# Mutating a minibinder against the REM-1 domain of protein kinase C-like 1

The surface covered by this binder is a mostly helical patch, with both hydrophobic and polar side chains, on the REM-1 domain of protein kinase C-like 1 from Candida albicans.

Target sequence: STSQPSQQQNPEQVVNDIRQKIEKERKIIQGFNDVKRNTNNPEVIQKWKSKIIESQSMIDYYQETMNKLTRQMQR

Starting minibinder, 76 residues: QSAKSLLKKGKNSLDNYADVLTLEFLREMLEDYKIIIRENGGKDAGKAIKELEKHFKKVEKEKKKKEKAEKKKKKQ

Structure prediction before any mutation:
Amino acid sequence: STSQPSQQQNPEQVVNDIRQKIEKERKIIQGFNDVKRNTNNPEVIQKWKSKIIESQSMIDYYQETMNKLTRQMQR
Amino acid sequence: QSAKSLLKKGKNSLDNYADVLTLEFLREMLEDYKIIIRENGGKDAGKAIKELEKHFKKVEKEKKKKEKAEKKKKKQ
């Protein structure tokens, strides 16, 4: 299970951890796109497209979380 | 596209994403590359598919070994 970054870590370490998760998710999307590029089979394309959408949603969530933390730290 | 070229692409994808994707996703990637090779690889497709499956077993073994080590660390 994912632990929230609330495990009493300092906020800058949490932001860096989230950034690394975003980079990892981008690499996952790159892998999914590589499979899509090699086929014209619509079932394969749709399957990997769905996985890409899921991964992009995770990136969007991480981005928003990181932006909120960065704003709180600037106060 | 030749069966050898597609086999190389499949091997590289499994290797490049082995540390990023779960075994379930890597197996899905394998199965989809098998479909791609069957559709485009001609007479050599069967041989290329067998080679890709052999490579996947190697990747799977390495990944399971790493996962066991990580679980031991996590349980501290």

Structures and outcomes alike are computed rather than measured, with each effect drawn from a comparison of predicted interfaces. Every variant is made from the working design, meaning the best so far. At first this is the starting sequence, which cannot be placed reliably on the target.

## 1. M29A

What happens when M29A shortens a side chain in binder helix 2?

With the starting pose uncertain, M29 has no known partners. The variant scores about level with the working design and is set aside. Its pose is also uncertain, so contacts offer no explanation.

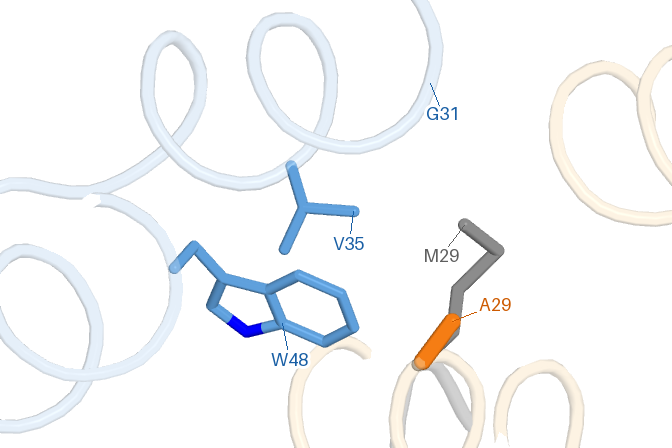
M29A near target G31, V35 and W48, with the old side chain gray, the new one orange and target residues blue. Here and below, any dashes link polar atoms that lie close in one sampled model; the text counts only contacts that most of the models share.

## 2. Y17H and F25E

What comes of pairing Y17H in helix 1 with F25E in helix 2?

Neither original aromatic residue has contacts that can be assigned. Predicted affinity is essentially unchanged, and the pair is not kept. The binder still lacks a dependable placement.

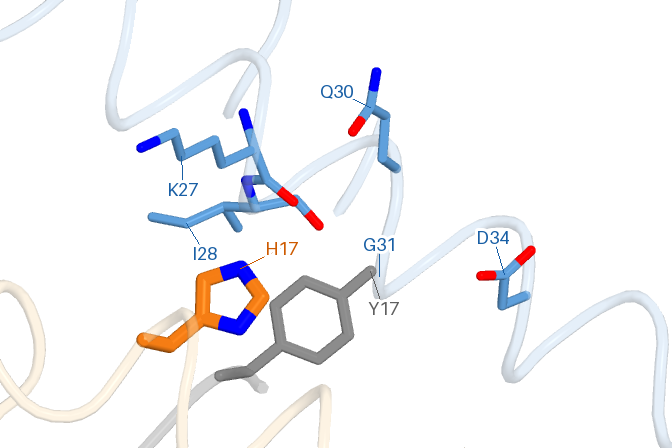
Y17H with target K27, I28, Q30, G31 and D34.

## 3. K9F

Does K9F, which trades a positive charge for an aromatic ring, make a difference?

The partners of K9, in binder helix 1, are unknown. No appreciable change in affinity is expected, so lysine stays. The pose remains unresolved.

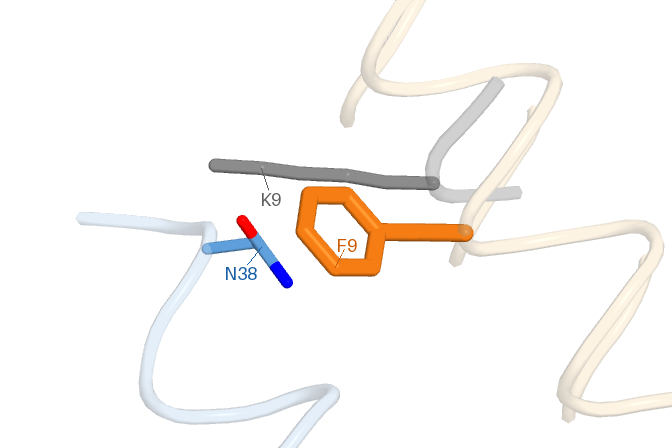
K9F near target N38.

## 4. K9D

How does reversing that charge with K9D fare?

Replacing the same lysine, still without defined contacts, again scores about even with the working design, which is retained. No reliable pose emerges, suggesting that this charge is not what limits the starting binder.

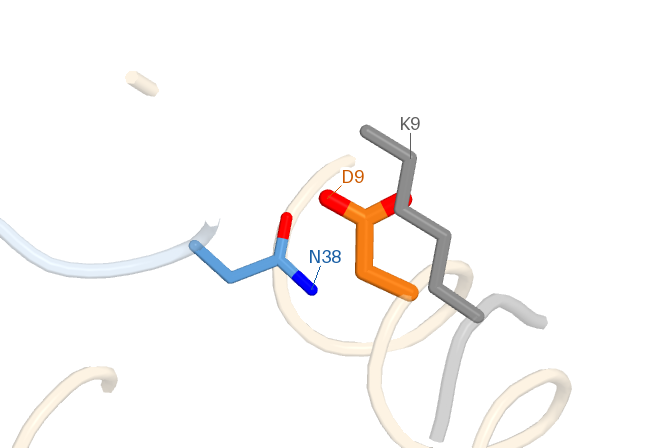
K9D near target N38.

## 5. V20W, M29Y and I36K

What is the joint effect of V20W in helix 1 and M29Y and I36K in helix 2?

All three original side chains are hydrophobic, with no established partners. The variant scores below the working design and is dropped. It has no trustworthy pose either, and the loss cannot be assigned to one mutation.

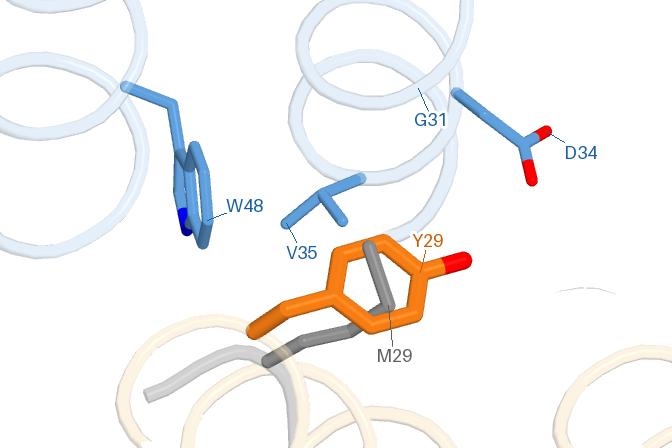
M29Y with target G31, D34, V35 and W48.

## 6. Y17H

What does Y17H do alone?

Binder Y17 has no assignable contacts. Its replacement is expected to enhance affinity, and this variant becomes the working design.

The binder now takes a defined pose. Its H17 lies against target Q30 and G31, and hydrogen bonds to target D34 and the backbone of K27 and G31. The smaller ring, able to donate and accept hydrogen bonds, plausibly fits this polar spot better than tyrosine. Variant 2 differs only by F25E, which apparently cancels the benefit in that setting.

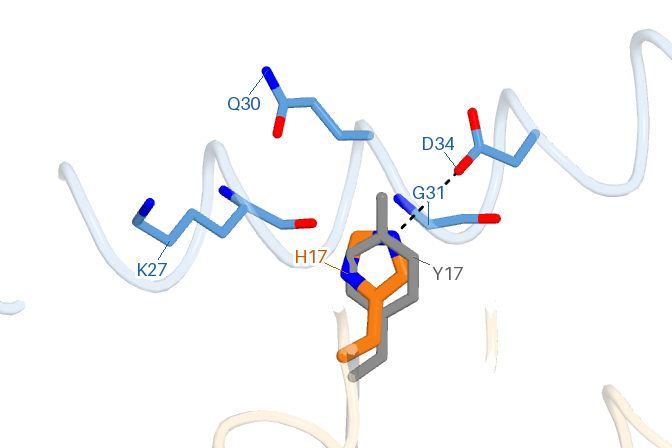
Y17H with target K27, Q30, G31 and D34.

## 7. K66M and E67D

Do K66M and E67D, both in helix 3, matter?

Neither original residue touches the target consistently. The variant scores slightly above the working design, and both mutations are carried forward. The new residues make no lasting contact either, though binder F25 gains one with target F32. Any effect is probably indirect, and the two mutations cannot be separated.

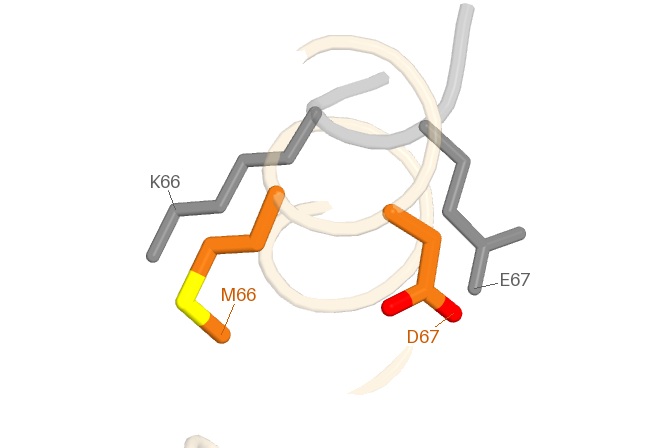
K66M and E67D, with no target residue near enough to draw.

## 8. L6T

What if L6T puts a smaller, polar residue into helix 1?

Binder L6 has no persistent target contact at this stage. Expected affinity hardly moves, and leucine is retained. Threonine finds no steady partner either. Elsewhere, binder F25 exchanges target K51 for I28, and binder D32 loses target V44, shifts that seem to amount to little overall.

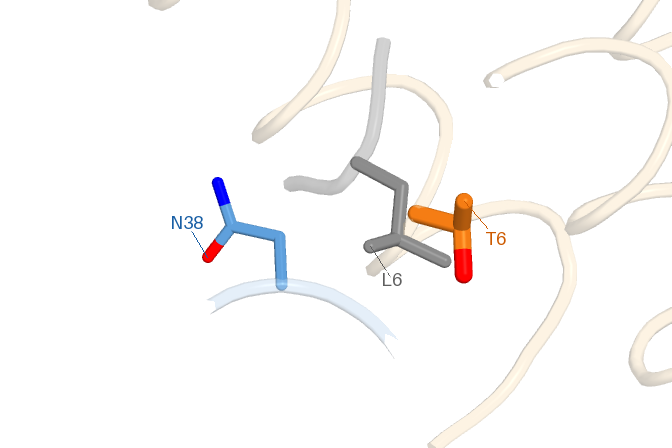
L6T near target N38.

## 9. M29Y

How does the binder respond to M29Y by itself?

Binder M29 rests against target V35 and W48. The mutation is expected to reduce affinity and is discarded. The pose becomes unreliable, perhaps because tyrosine brings a hydroxyl into a hydrophobic site or fits poorly among the present neighbours.

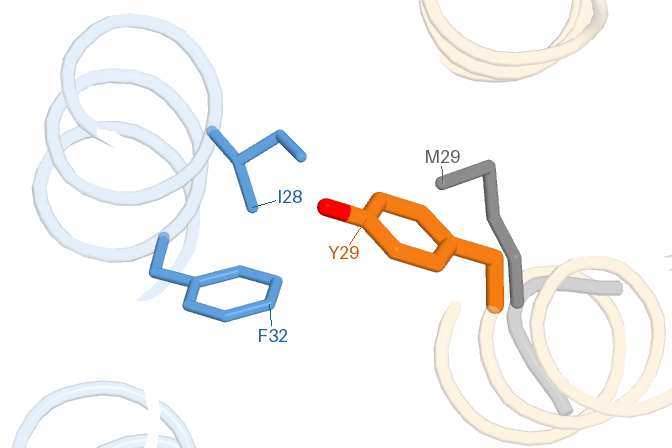
M29Y with target I28 and F32, the old binder overlaid on the new pose.

## 10. E39V

What follows when E39V removes a carboxylate from helix 2?

Binder E39 hydrogen bonds to N41 in a target loop. The variant scores far below the working design, so glutamate stays. The binder can no longer be placed with confidence. Valine's side chain cannot hydrogen bond, and a polar group is probably needed beside this asparagine.

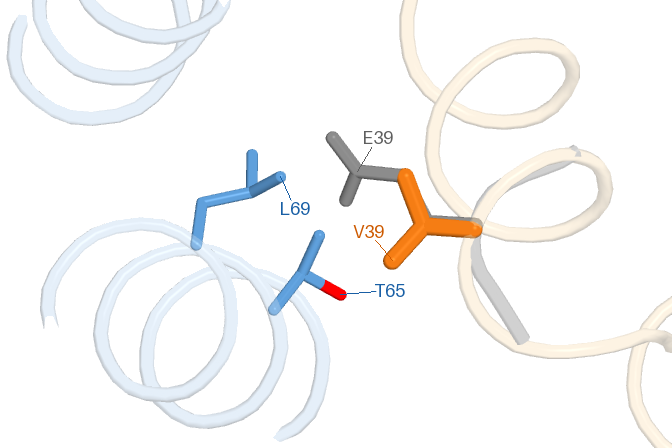
E39V with target T65 and L69, the old binder overlaid on the new pose.

## 11. M29A

What does M29A do in the current working design?

Binder M29 still touches target V35 and W48. This time the mutation is expected to enhance affinity, and it is adopted.

Alanine keeps the contact with target W48 but not V35, while binder D32 loses its own contact with that tryptophan. These losses do not explain the gain, although alanine favors helices and has no flexible chain to immobilize. The contrast with variant 1 suggests that the benefit depends on an already settled pose.

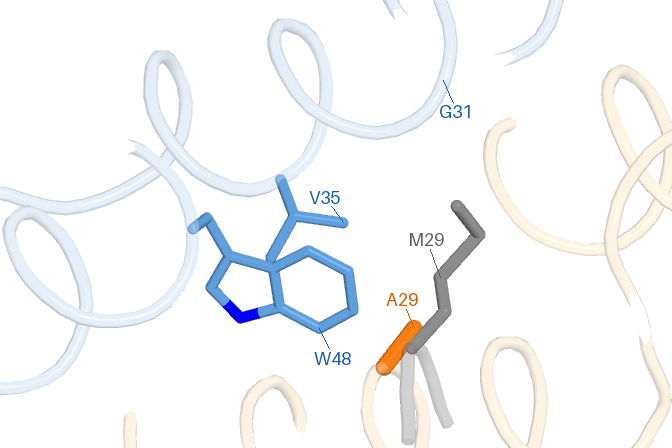
M29A with target G31, V35 and W48.

## 12. E39D

What happens when E39D keeps the charge but shortens its reach?

Binder E39 again starts with a hydrogen bond to target N41. The variant scores on a par with the working design and is not taken up. Aspartate only grazes that asparagine, while binder E28 gains a salt bridge to target K47. Set beside E39V, this suggests that acidic or polar character matters more than the particular bond, though the new bridge may compensate.

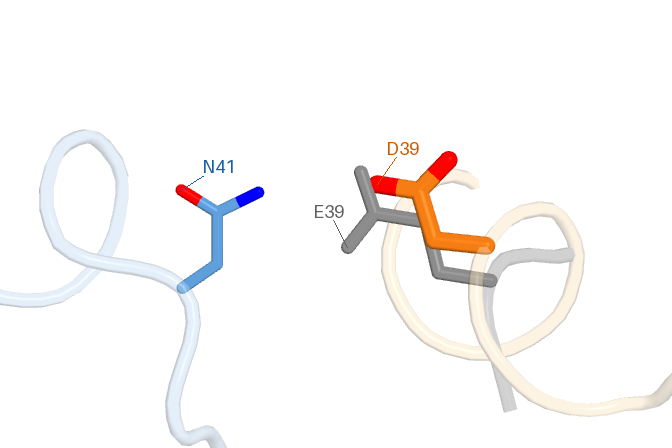
E39D near target N41.

## 13. Y33H

What is the effect of Y33H in helix 2?

Binder Y33 lies against target V35 and N38 and hydrogen bonds to the latter. Histidine is expected to reduce affinity sharply and is rejected. No dependable pose remains. The shorter, more polar ring probably cannot both cover the valine and reach the asparagine.

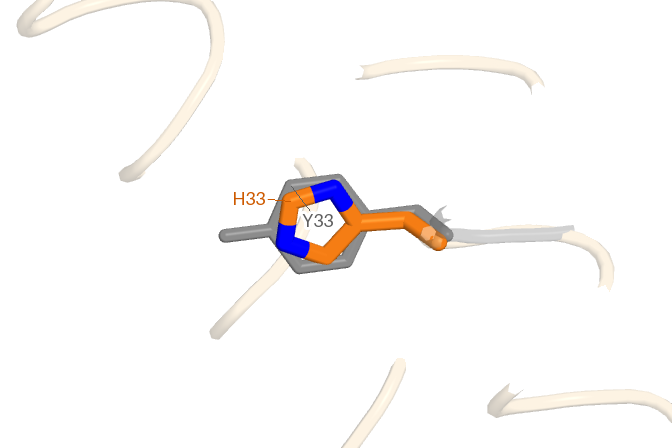
Y33H with the old binder overlaid on the new pose and no target residue near enough to draw.

## 14. H17Y, F25A and L30F

How do H17Y in helix 1 and F25A and L30F in helix 2 fare together?

Binder H17 touches target Q30, G31 and D34, hydrogen bonding to the last. Binder F25 meets target F32 and K51, while binder L30 has no regular partner.

The combination scores far below the working design and is abandoned. Its placement is uncertain. Undoing the mutation from variant 6 is a plausible cause, but the other two may contribute.

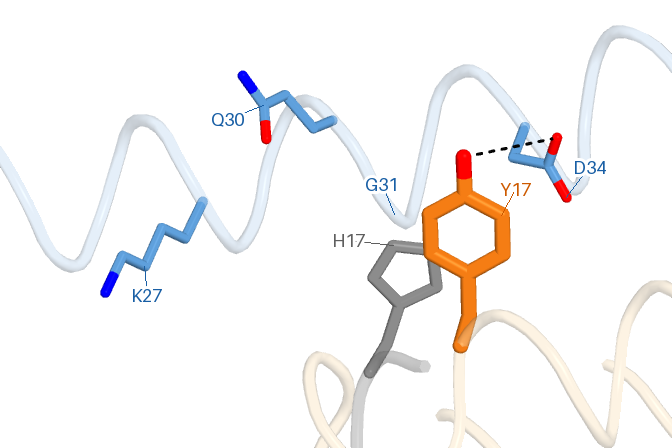
H17Y with target K27, Q30, G31 and D34.

## 15. H17L, F25E and A29F

How do H17L in helix 1 and F25E and A29F in helix 2 fare together?

Binder H17 and F25 begin with the contacts just described, and binder A29 touches target W48. The variant scores above the working design and replaces it.

Binder F29 spans target V35 and W48, whereas binder L17 only brushes target I28 and G31, and binder E25 has no stable partner. Elsewhere, binder V20 gains target K24, and target K47 picks up a salt bridge from binder E28 and a contact from binder D32. Binder L21, E28 and D32 lose contact with target F32, W48 and V44, respectively.

A ring without tyrosine's hydroxyl may suit the hydrophobic site, and the added charge pairing may offset the lost histidine hydrogen bond. No single mutation can be credited, however.

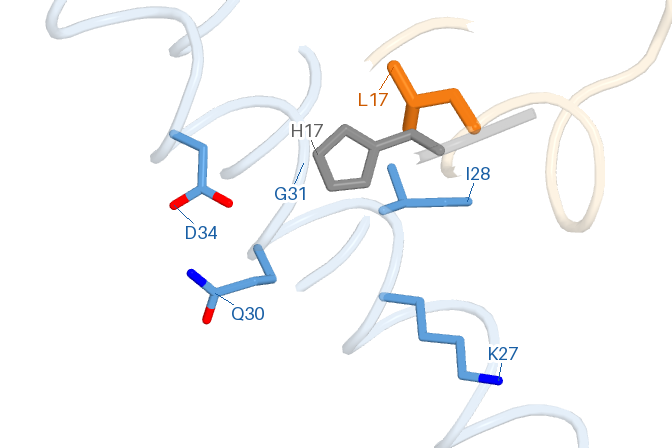
H17L with target K27, I28, Q30, G31 and D34.

## The resulting design

Variant 15 is the best overall, differing from the start by Y17L, F25E, M29F, K66M and E67D. It scores far above the starting design, and its interface is predicted with moderate confidence.

Final sequence: QSAKSLLKKGKNSLDNLADVLTLEELREFLEDYKIIIRENGGKDAGKAIKELEKHFKKVEKEKKKMDKAEKKKKKQ

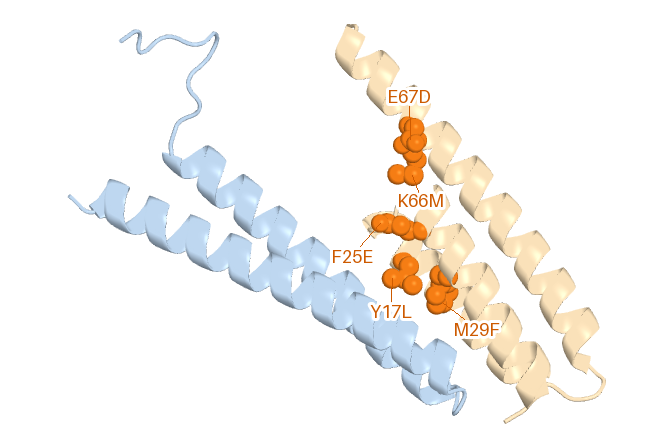
The final complex, with the target pale blue, the binder pale orange and side chains that differ from the start as orange spheres.

## What does this target want from a binder?

The predictions favor a hydrophobic face on binder helix 2, with F29 over target V35 and W48, I35 against target V44, and I36 against target T39, V44 and W48. Position 29 does well with alanine or, alongside other mutations, phenylalanine. Binder V20 and L21 extend this face to target I28, and binder L6 meets target N38.

Around that core, they favor tyrosine at binder position 33, hydrogen bonded to target N38, and an acidic residue at 39 beside target N41. Binder E28 and D32 form salt bridges with target K47, and the glutamate also reaches target K51. The roles of binder positions 20, 21, 28, 32, 35 and 36 rest on modelled contacts, since none is mutated alone.

The predictions disfavor tyrosine at binder positions 17 and 29, histidine at 33 and valine at 39. Position 17 does better with histidine, or with leucine in the final combination. Setting matters throughout, as F25E erases a predicted gain early on yet is part of the best design.